Interviewer: This site on a cyanobacterial thymidylate kinase mixes oily side chains with charged ones, many of them acidic. How does a small helical binder cover the first kind while accommodating the second?

The target: MPVITIREEQKTDTGFEASLRFEGSEYLVTITDPFTPKEEKQLEWYFEGWLRFPFSNTAIAERTAASVKSYGERLFEQVFKVNFDAYSEYRQLRGNLSQLQIEIIGRNPEFHAFHWEAMRDPDLPRPLTVDCLMVRRSVKPTSAGWQK

The starting 77-residue minibinder: SKELEEKIKELEEEKEKVEEMIKKGDTDDVLERLAKVEPFKEMFKDMSDEQKKKLLKIMLYINLEEIEKELKKLKSQ

A model of the two together, with the target as the first chain:
């Protein structure tokens, strides 16, 4: 089972430096919050509007889903599409997502606060983790809140 | 402040509701509603019932993550 690892390396002023690792290669990536504070507020409002997607009316549900999709596509771009060689390796694995595991490894709760589950390839109809396994792990047992 | 405390309490109640939905797993009515939403409508075309339930769970986890982020922000004030 091939494993892609996204590992926290260093917190920065605007987010994190992380490593993206495939079986035989590793790339440095920069992860920042895909949303501005305004977009974050809108996402919060969408989830609260009609209280508890998926119980909202059709219009609110559509806006919530579109916002989550936008977030997920931006996160995917930061991880996989900035480095052309990394994207090429991901694409070789994309043909068989059911055999893929993605690991999110970090000690900082803020690294785990990104909506990694929303990450989606814009060429595919749904978030990656619907078809592949995503696992969150601590680098060390330092009491960080990993539970989701 | 009283306003801040009320907002925190409201969010904690919402958190409990979302957590209960995640645990319960009875999602047929919810999946029916999702099938009408543009991104989910397209996604559902070639999905098994198991995959649809996983997608719903993902949406609930993202909702929960948003609530937790806001709670952390409010409690740090």
């Amino acid at each position: 089972m091939p494993v892609i690892t996204i590992r926290e390396e260093q917190k920065t002023d605007t987010g994190f430096e992380a490593s993206l690792r495939f079986e035989g290669s590793e790339y440095l990536v920069t992860i920042t919050d895909p949303f501005t504070p305004k977009e974050e507020k809108q996402l919060e409002w969408y989830f609260e509007g009609w209280l508890r997607f998926p119980f909202s009316n059709t219009a609110i549900a559509e806006r919530t889903a579109a916002s989550v999709k936008s977030y997920g596509e931006r996160l995917f771009e930061q991880v996989f599409k900035v480095n052309f060689d990394a994207y090429s390796e991901y694409r070789q694995l994309r043909g068989n997502l059911s055999q893929l595991q993605i690991e999110i490894i970090g000690r900082n709760p803020e690294f785990h606060a990104f909506h990694w589950e929303a990450m989606r390839d814009p060429d595919l109809p749904r978030p990656l983790t619907v078809d592949c396994l995503m696992v969150r792990r601590s680098v060390k047992p330092t009491s960080a809140g990993w539970q989701k | 402040s009283k306003e801040l405390e009320e907002k925190i309490k409201e969010l904690e109640e919402e958190k409990e509701k979302v957590e209960e939905m995640i645990k319960k797993g009875d999602t047929d009515d919810v999946l029916e509603r999702l099938a009408k939403v543009e991104p989910f409508k397209e996604m559902f075309k070639d999905m098994s019932d198991e995959q649809k339930k996983k997608l719903l769970k993902i949406m609930l986890y993202i909702n929960l993550e948003e609530i937790e982020k806001e709670l952390k922000k409010l409690k740090s004030q």

Designer: Mostly through its fourth helix, with help from the second and third. Every structure and binding effect here is computed, not measured in a laboratory.

Interviewer: Take Glu38Gln, Gln51Asn and Glu65Pro in the binder. Loop residue Glu38 grazes target Glu62. In helix four, Gln51 hydrogen-bonds to target Asp131, and Glu65 engages target His115 and Arg136. Good or bad for binding?

Designer: Very bad, by prediction, with no reliable docking. Proline may disrupt the helix, though the mutations aren't tested separately.

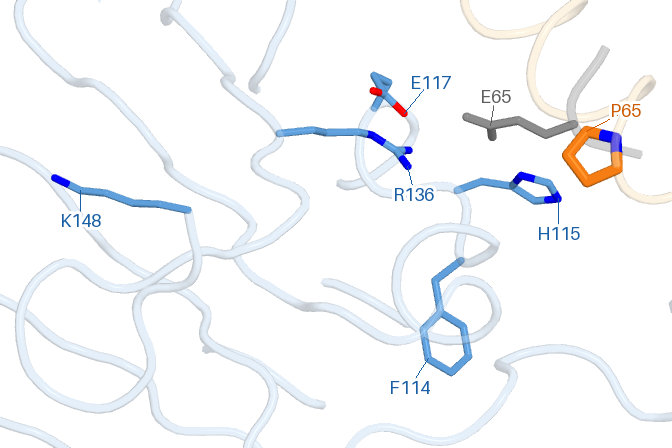
Glu65Pro near target His115, Glu117 and Arg136, with the old side chain gray, the new one orange and target residues blue. Only one of the repeated predictions is pictured each time, with dashes for its possible hydrogen bonds; only those that persist from model to model count as bonds in the text.

Interviewer: Do Glu14Leu and Met21Leu, in helix one, sacrifice binding strength? Glu14 sits near the like-charged target Glu48, while Met21 has no lasting partner.

Designer: Yes, predicted strength falls, and the placement becomes uncertain. Removing a repulsion isn't enough here, and the contacts don't say why.

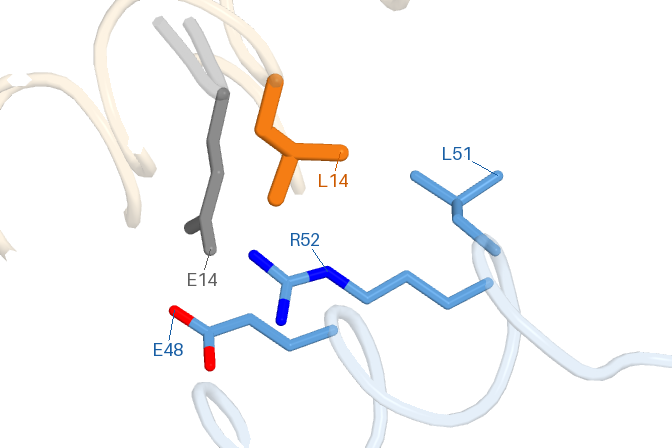
Glu14Leu beside target Glu48, Leu51 and Arg52.

Interviewer: With Met47Tyr and Lys69Ile, is the binder less sticky? Loop residue Met47 rests on target Arg126, and Lys69, in helix four, forms a salt bridge with target Glu40.

Designer: No, it's predicted to be much stickier, and becomes the running best. Tyr47 stays on Arg126, while Ile69 meets target Ala113. An aromatic ring can lie well against arginine, and isoleucine suits a nonpolar neighbor, so either could be responsible.

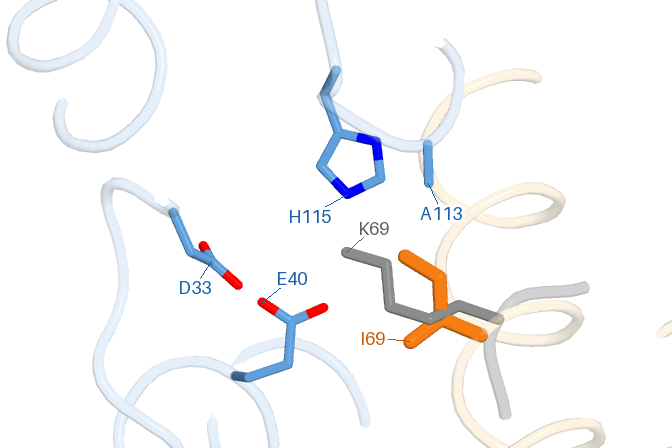
Lys69Ile near target Glu40, Ala113 and His115.

Interviewer: Building on that, good or bad: Arg33Val with Ile58His? Arg33, in helix two, lies against target Phe55, and Ile58, in helix four, against target Glu117 and Thr129.

Designer: Very bad in the model, which finds no convincing fit. Valine lacks arginine's reach, and polar histidine may sit poorly in isoleucine's place.

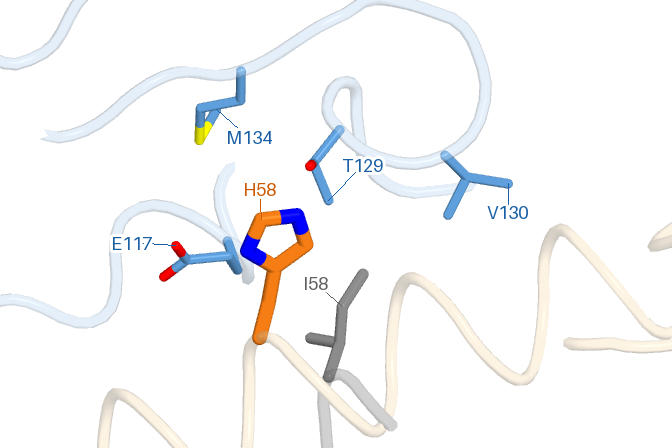
Ile58His near target Glu117, Thr129 and Val130.

Interviewer: Do Leu60Phe, Glu66Arg and Glu70Arg in helix four cost strength? Leu60 touches target Trp50. Glu66 hydrogen-bonds to target His115 near acidic Glu40, and Glu70 faces target Glu44.

Designer: Yes, heavily, by prediction, and no dependable complex forms. Opposite charges look attractive, but Glu66's hydrogen bond may matter more, or phenylalanine may crowd the packing.

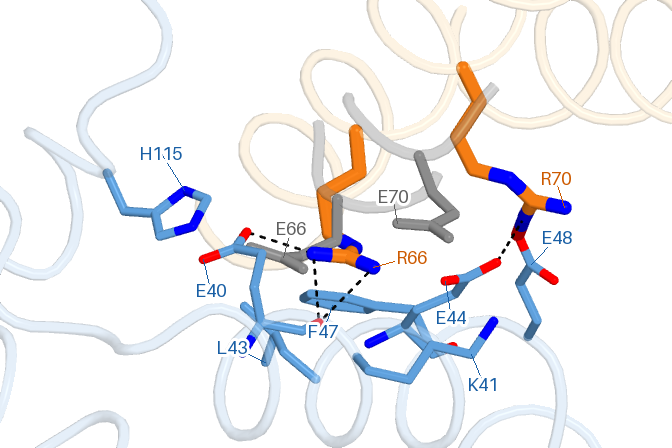
Glu66Arg and Glu70Arg facing target Glu40, Glu44 and His115.

Interviewer: Is a design with Leu34Phe, Gln51Asn and Ile69Val less sticky? Leu34, in helix two, contacts target Trp50, Pro54 and Phe55. Gln51 bonds to target Asp131, and Ile69 touches target Ala113.

Designer: Yes, far less in the prediction, with no settled position. The ring could be too bulky, or the shortened side chains could miss their partners.

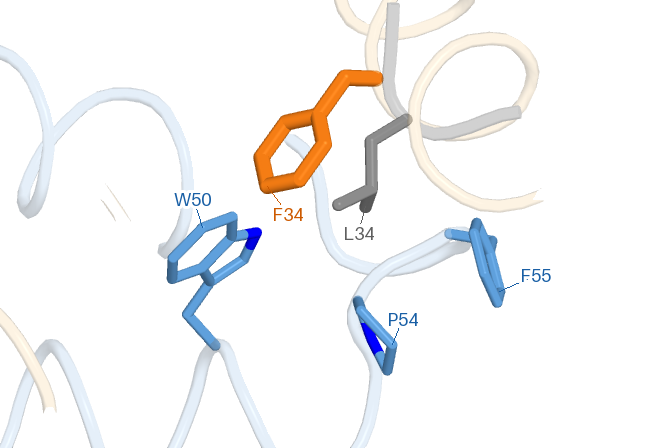
Leu34Phe laid onto the earlier design's pose, near target Trp50, Pro54 and Phe55.

Interviewer: Good or bad: Ile62Asn with Glu70Tyr? Ile62, in helix four, nestles among target Phe47, His115 and Ala118, and Glu70 lies against target Glu44.

Designer: The prediction is very bad, without a trustworthy arrangement. I suspect asparagine, whose amide would give up water for a largely nonpolar pocket, but tyrosine may contribute.

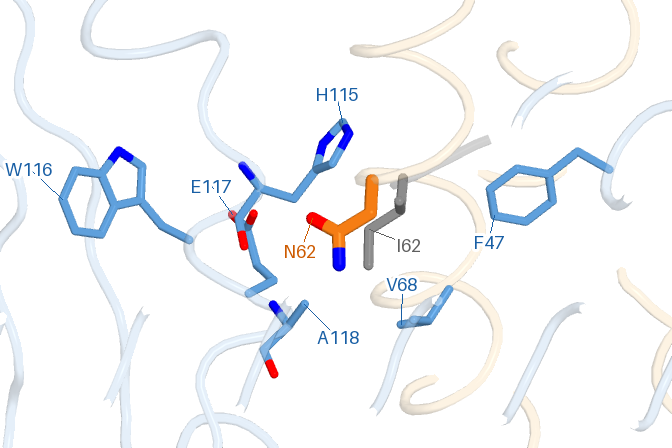
Ile62Asn laid onto the earlier design's pose, among target Phe47, Val68, His115 and Ala118.

Interviewer: Do Pro39Ala and Phe40Trp in helix three give up strength? Pro39 sits on target Ala61 and Glu62, and Phe40 on target Trp50.

Designer: Yes, a large loss is expected, and the docking is unresolved. Proline's rigidity may shape the start of this helix, and tryptophan may need too much room.

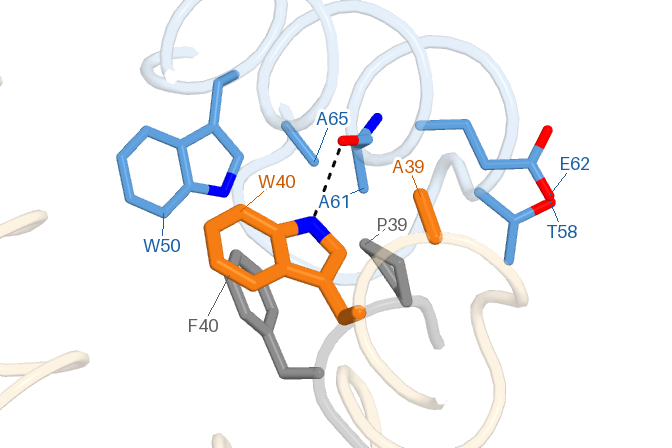
Pro39Ala and Phe40Trp near target Trp50, Ala61 and Glu62.

Interviewer: Do Pro39Ser, Tyr47Ile and Met59Leu make it less sticky? On the target, Pro39 touches Ala61 and Glu62, Tyr47 touches Arg126, and helix four's Met59 reaches Trp50, Thr64 and Val68.

Designer: Yes, much less, as modelled. Ser39 only skims the surface, Ile47 retains Arg126, and Leu59 loses Thr64. New hydrogen bonds from the binder's backbone to Arg126 apparently can't offset the looser packing.

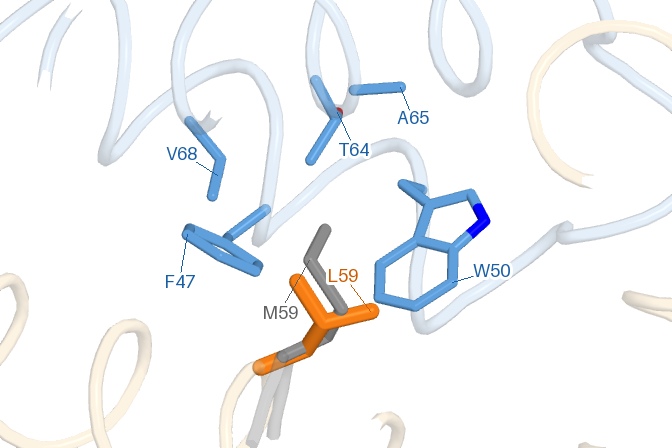
Met59Leu near target Trp50, Thr64 and Val68.

Interviewer: Good or bad: Glu14Asp, Glu65Met and Lys72Met? Glu14 leans on target Glu48, Glu65 bonds to target His115 and Arg136, and helix four's Lys72 has no regular contact.

Designer: Very bad, computationally, with no clear binding mode. Aspartate keeps the unfavorable charge, and methionine at 65 may be too large.

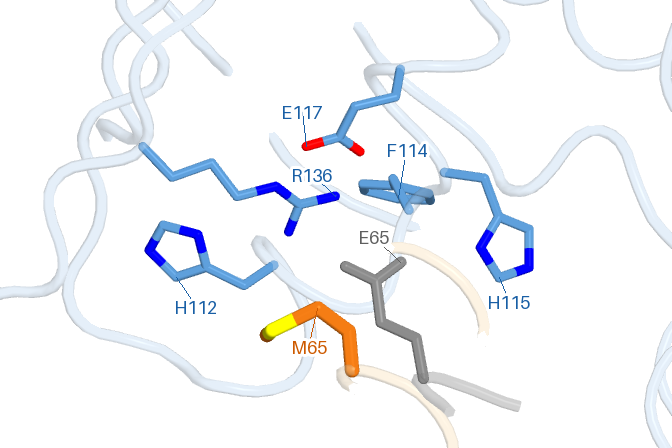
Glu65Met near target His115, Glu117 and Arg136.

Interviewer: Do Lys17Trp, Leu34Ala and Glu66Lys sacrifice strength? Lys17, in helix one, has no steady partner. Leu34 contacts target Trp50, Pro54 and Phe55, and Glu66 bonds to target His115.

Designer: Yes, predicted strength drops steeply, and the binder finds no definite place. Alanine covers little of that oily patch, and lysine can't accept a hydrogen bond as glutamate can. Either may hurt.

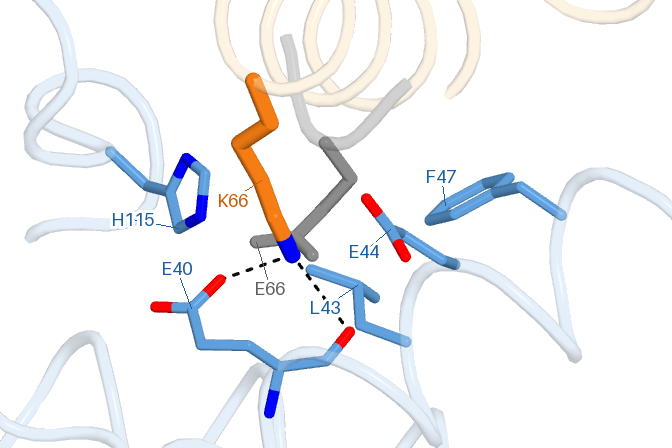
Glu66Lys near target Glu40, Leu43 and His115.

Interviewer: With Glu14Met, Leu55Met and Glu65Gly, is it less sticky? Glu14 abuts target Glu48, and helix four's Leu55 touches target Pro127 and Val130. Glu65 bonds to target His115 and Arg136, close to acidic Glu117.

Designer: No, it's predicted to be stickier, and becomes the running best. Met14 spreads across target Glu48, Leu51 and Arg52, while binder Lys7 and Glu10 gain salt bridges to Glu48 and Arg52 respectively. Met55 keeps leucine's partners, and Gly65 just brushes His115. Losing the two acids may ease repulsion, and flexible methionine may fit position 14 where branched leucine didn't, but the credit is shared.

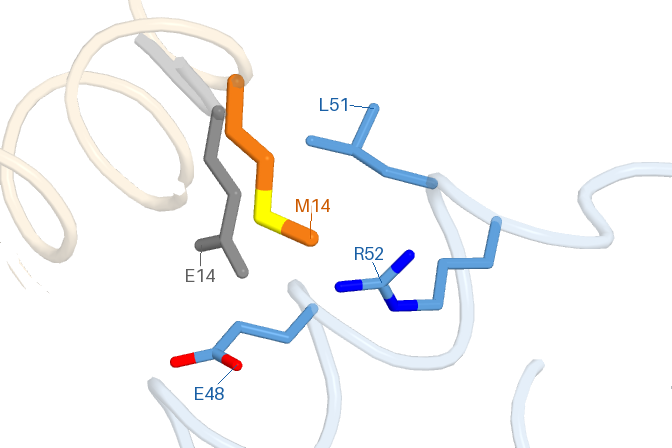
Glu14Met beside target Glu48, Leu51 and Arg52.

Interviewer: From there, good or bad: Gly65Ser with Glu70Arg? Gly65 hardly meets target His115, and Glu70 sits against target Glu44.

Designer: Bad, the model says. Arg70 forms a salt bridge with Glu44, and Ser65 grazes target Ala113 and His115. But binder Leu11 and Val30 lose their packing, so a local gain may unsettle the wider fit.

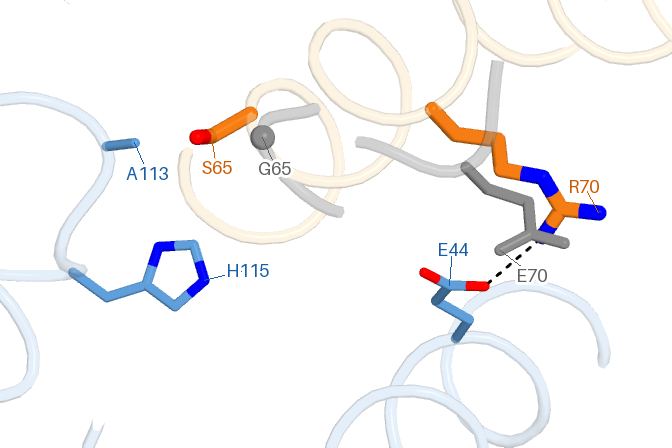
Gly65Ser and Glu70Arg near target Glu44, Ala113 and His115.

Interviewer: Do Leu34Ile and Pro39Asn cost strength? Leu34 rests on target Phe55, and Pro39 on target Ala61 and Glu62.

Designer: Yes, a great deal, by prediction. Ile34 adds target Pro54, and Asn39 hydrogen-bonds to target Thr58, but helix one loses contacts with target Glu48 and Leu51. The binder seems to shift, perhaps for want of proline's rigidity.

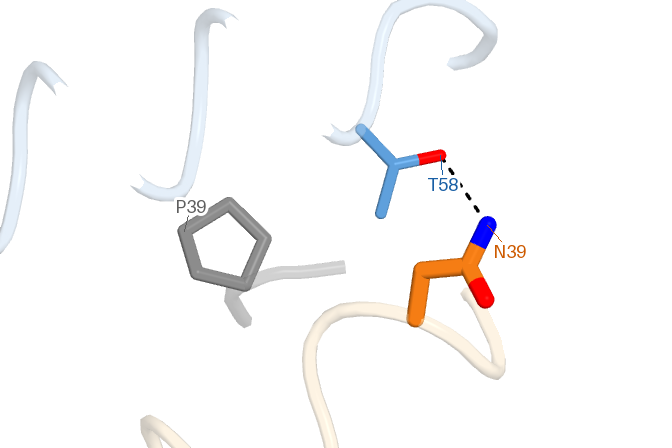
Pro39Asn near target Thr58, with the old binder laid onto the new pose.

Interviewer: Is it less sticky with Arg33Tyr and Tyr61Lys? Arg33 lies on target Phe55, while Tyr61, in helix four, makes no consistent target contact.

Designer: Yes, the expected drop is large. Tyr33 still meets Phe55, and Lys61 finds no partner. Binder Leu11 and Lys17 lose contacts, but these changes don't readily explain so big a fall.

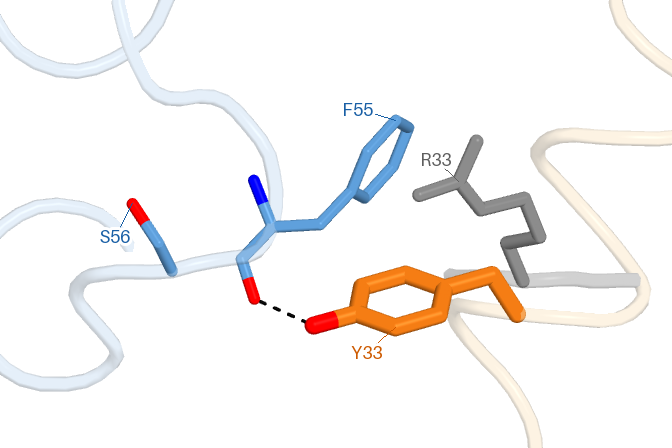
Arg33Tyr near target Phe55 and Ser56.

Interviewer: Good or bad: Asp46Asn with Glu70Leu? Loop residue Asp46 grazes target Arg126, and Glu70 presses on target Glu44.

Designer: Very bad, as computed. Asn46 still grazes Arg126, Leu70 scarcely reaches target Glu44 and Glu48, and binder Met14 slips off Glu48. Aspartate's attraction to arginine may be missed, or leucine may suit that acidic edge poorly.

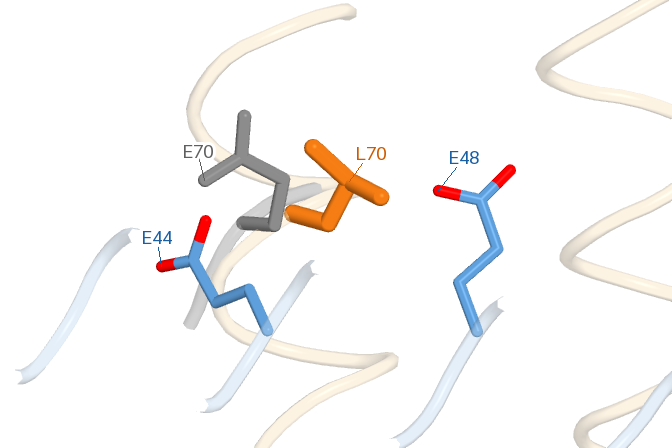
Glu70Leu near target Glu44 and Glu48.

Interviewer: Do Glu38Val and Asn63Ile sacrifice strength? Glu38 lightly touches target Thr58, Ala61 and Glu62, and helix four's Asn63 lies on target Phe47.

Designer: Yes, the predicted loss is severe. Val38 loses touch, while Ile63 contacts both Phe47 and target Leu51. Binder Leu11, Val30 and Glu66 each lose a contact, so the added oily packing may displace other parts.

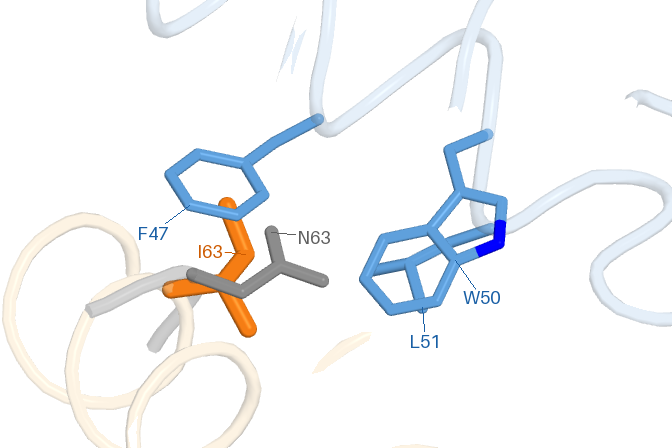
Asn63Ile near target Phe47, Trp50 and Leu51.

Interviewer: Do Pro39Glu and Glu66Asp make it less sticky? Pro39 touches target Ala61 and Glu62, and Glu66 contacts target Glu40, Leu43, Glu44 and His115.

Designer: Yes, far less by prediction, with no credible docking. Glu39 would bring negative charge toward Glu62, and Asp66 may be too short to hold His115.

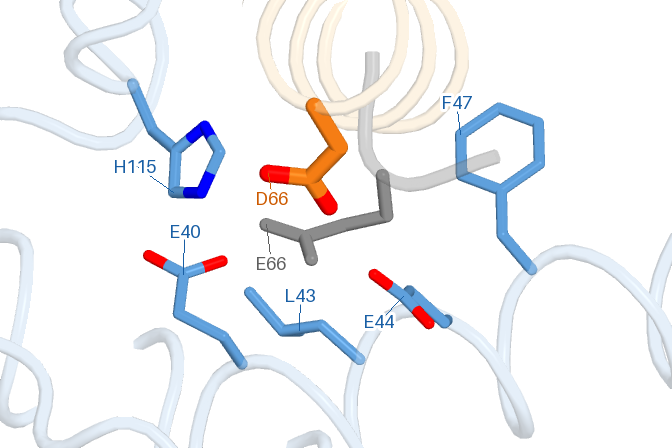
Glu66Asp near target Glu40, Leu43, Glu44 and His115.

Interviewer: Good or bad: Tyr61Lys with Ile69Arg? Tyr61 has no steady partner, and Ile69 now only brushes target Glu40.

Designer: Very bad in the prediction. Arg69 forms a salt bridge with Glu40, but binder Glu66 loses its packing there, and Lys61 remains unpaired. Both designs carrying Tyr61Lys fare poorly, so tyrosine might support the binder's own structure, though it is never changed alone.

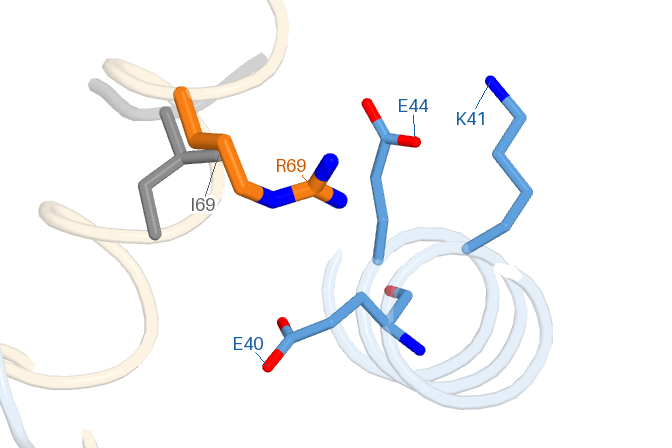
Ile69Arg near target Glu40, Lys41 and Glu44.

Interviewer: Which design comes out best overall?

Designer: The one carrying Met47Tyr and Lys69Ile, plus Glu14Met, Leu55Met and Glu65Gly. Its predicted binding is far better than the start's, and its interface is confidently modelled.

Its sequence: SKELEEKIKELEEMKEKVEEMIKKGDTDDVLERLAKVEPFKEMFKDYSDEQKKKMLKIMLYINLGEIEIELKKLKSQ

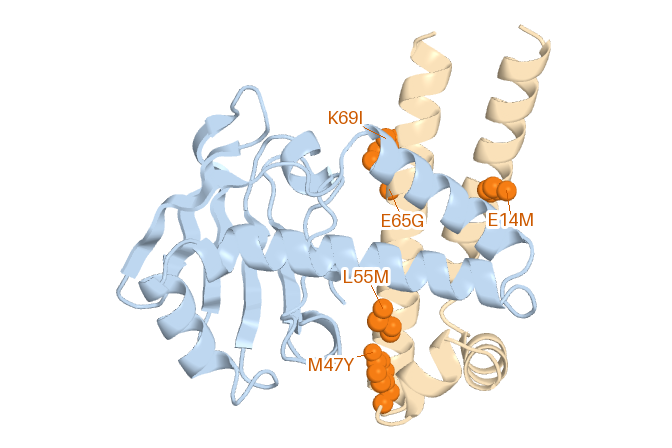
The whole final complex, with the target pale blue, the binder pale orange and side chains that differ from the start as orange spheres.

Interviewer: So what does this target want from a binder?

Designer: The predictions favor a nonpolar core along helix four. Binder Met59 and Ile62 cover the target's Phe47 and Val68 region, Met55 covers Pro127 and Val130, and Ile58 lies against Glu117. Around that core, they favor binder Leu34 on target Phe55, rigid Pro39 on Ala61, Phe40 on Trp50, aromatic Tyr47 on Arg126 and flexible Met14 on Leu51. Tiny Gly65 and nonpolar Ile69 also belong to the best combination.

The favored polar contacts join binder Gln51 to target Asp131, Glu66 to His115, Lys7 to Glu48 and Glu10 to Arg52.

The predictions argue against polar replacements in the core, against replacing Pro39, Leu34 or Tyr61, and against treating every nearby target acid as a call for positive charge. Every design that changes binder Glu66 or Glu70 does worse, even when a new salt bridge forms. Since the mutations always come in groups, these are preferences of combinations, and no single residue's effect is established.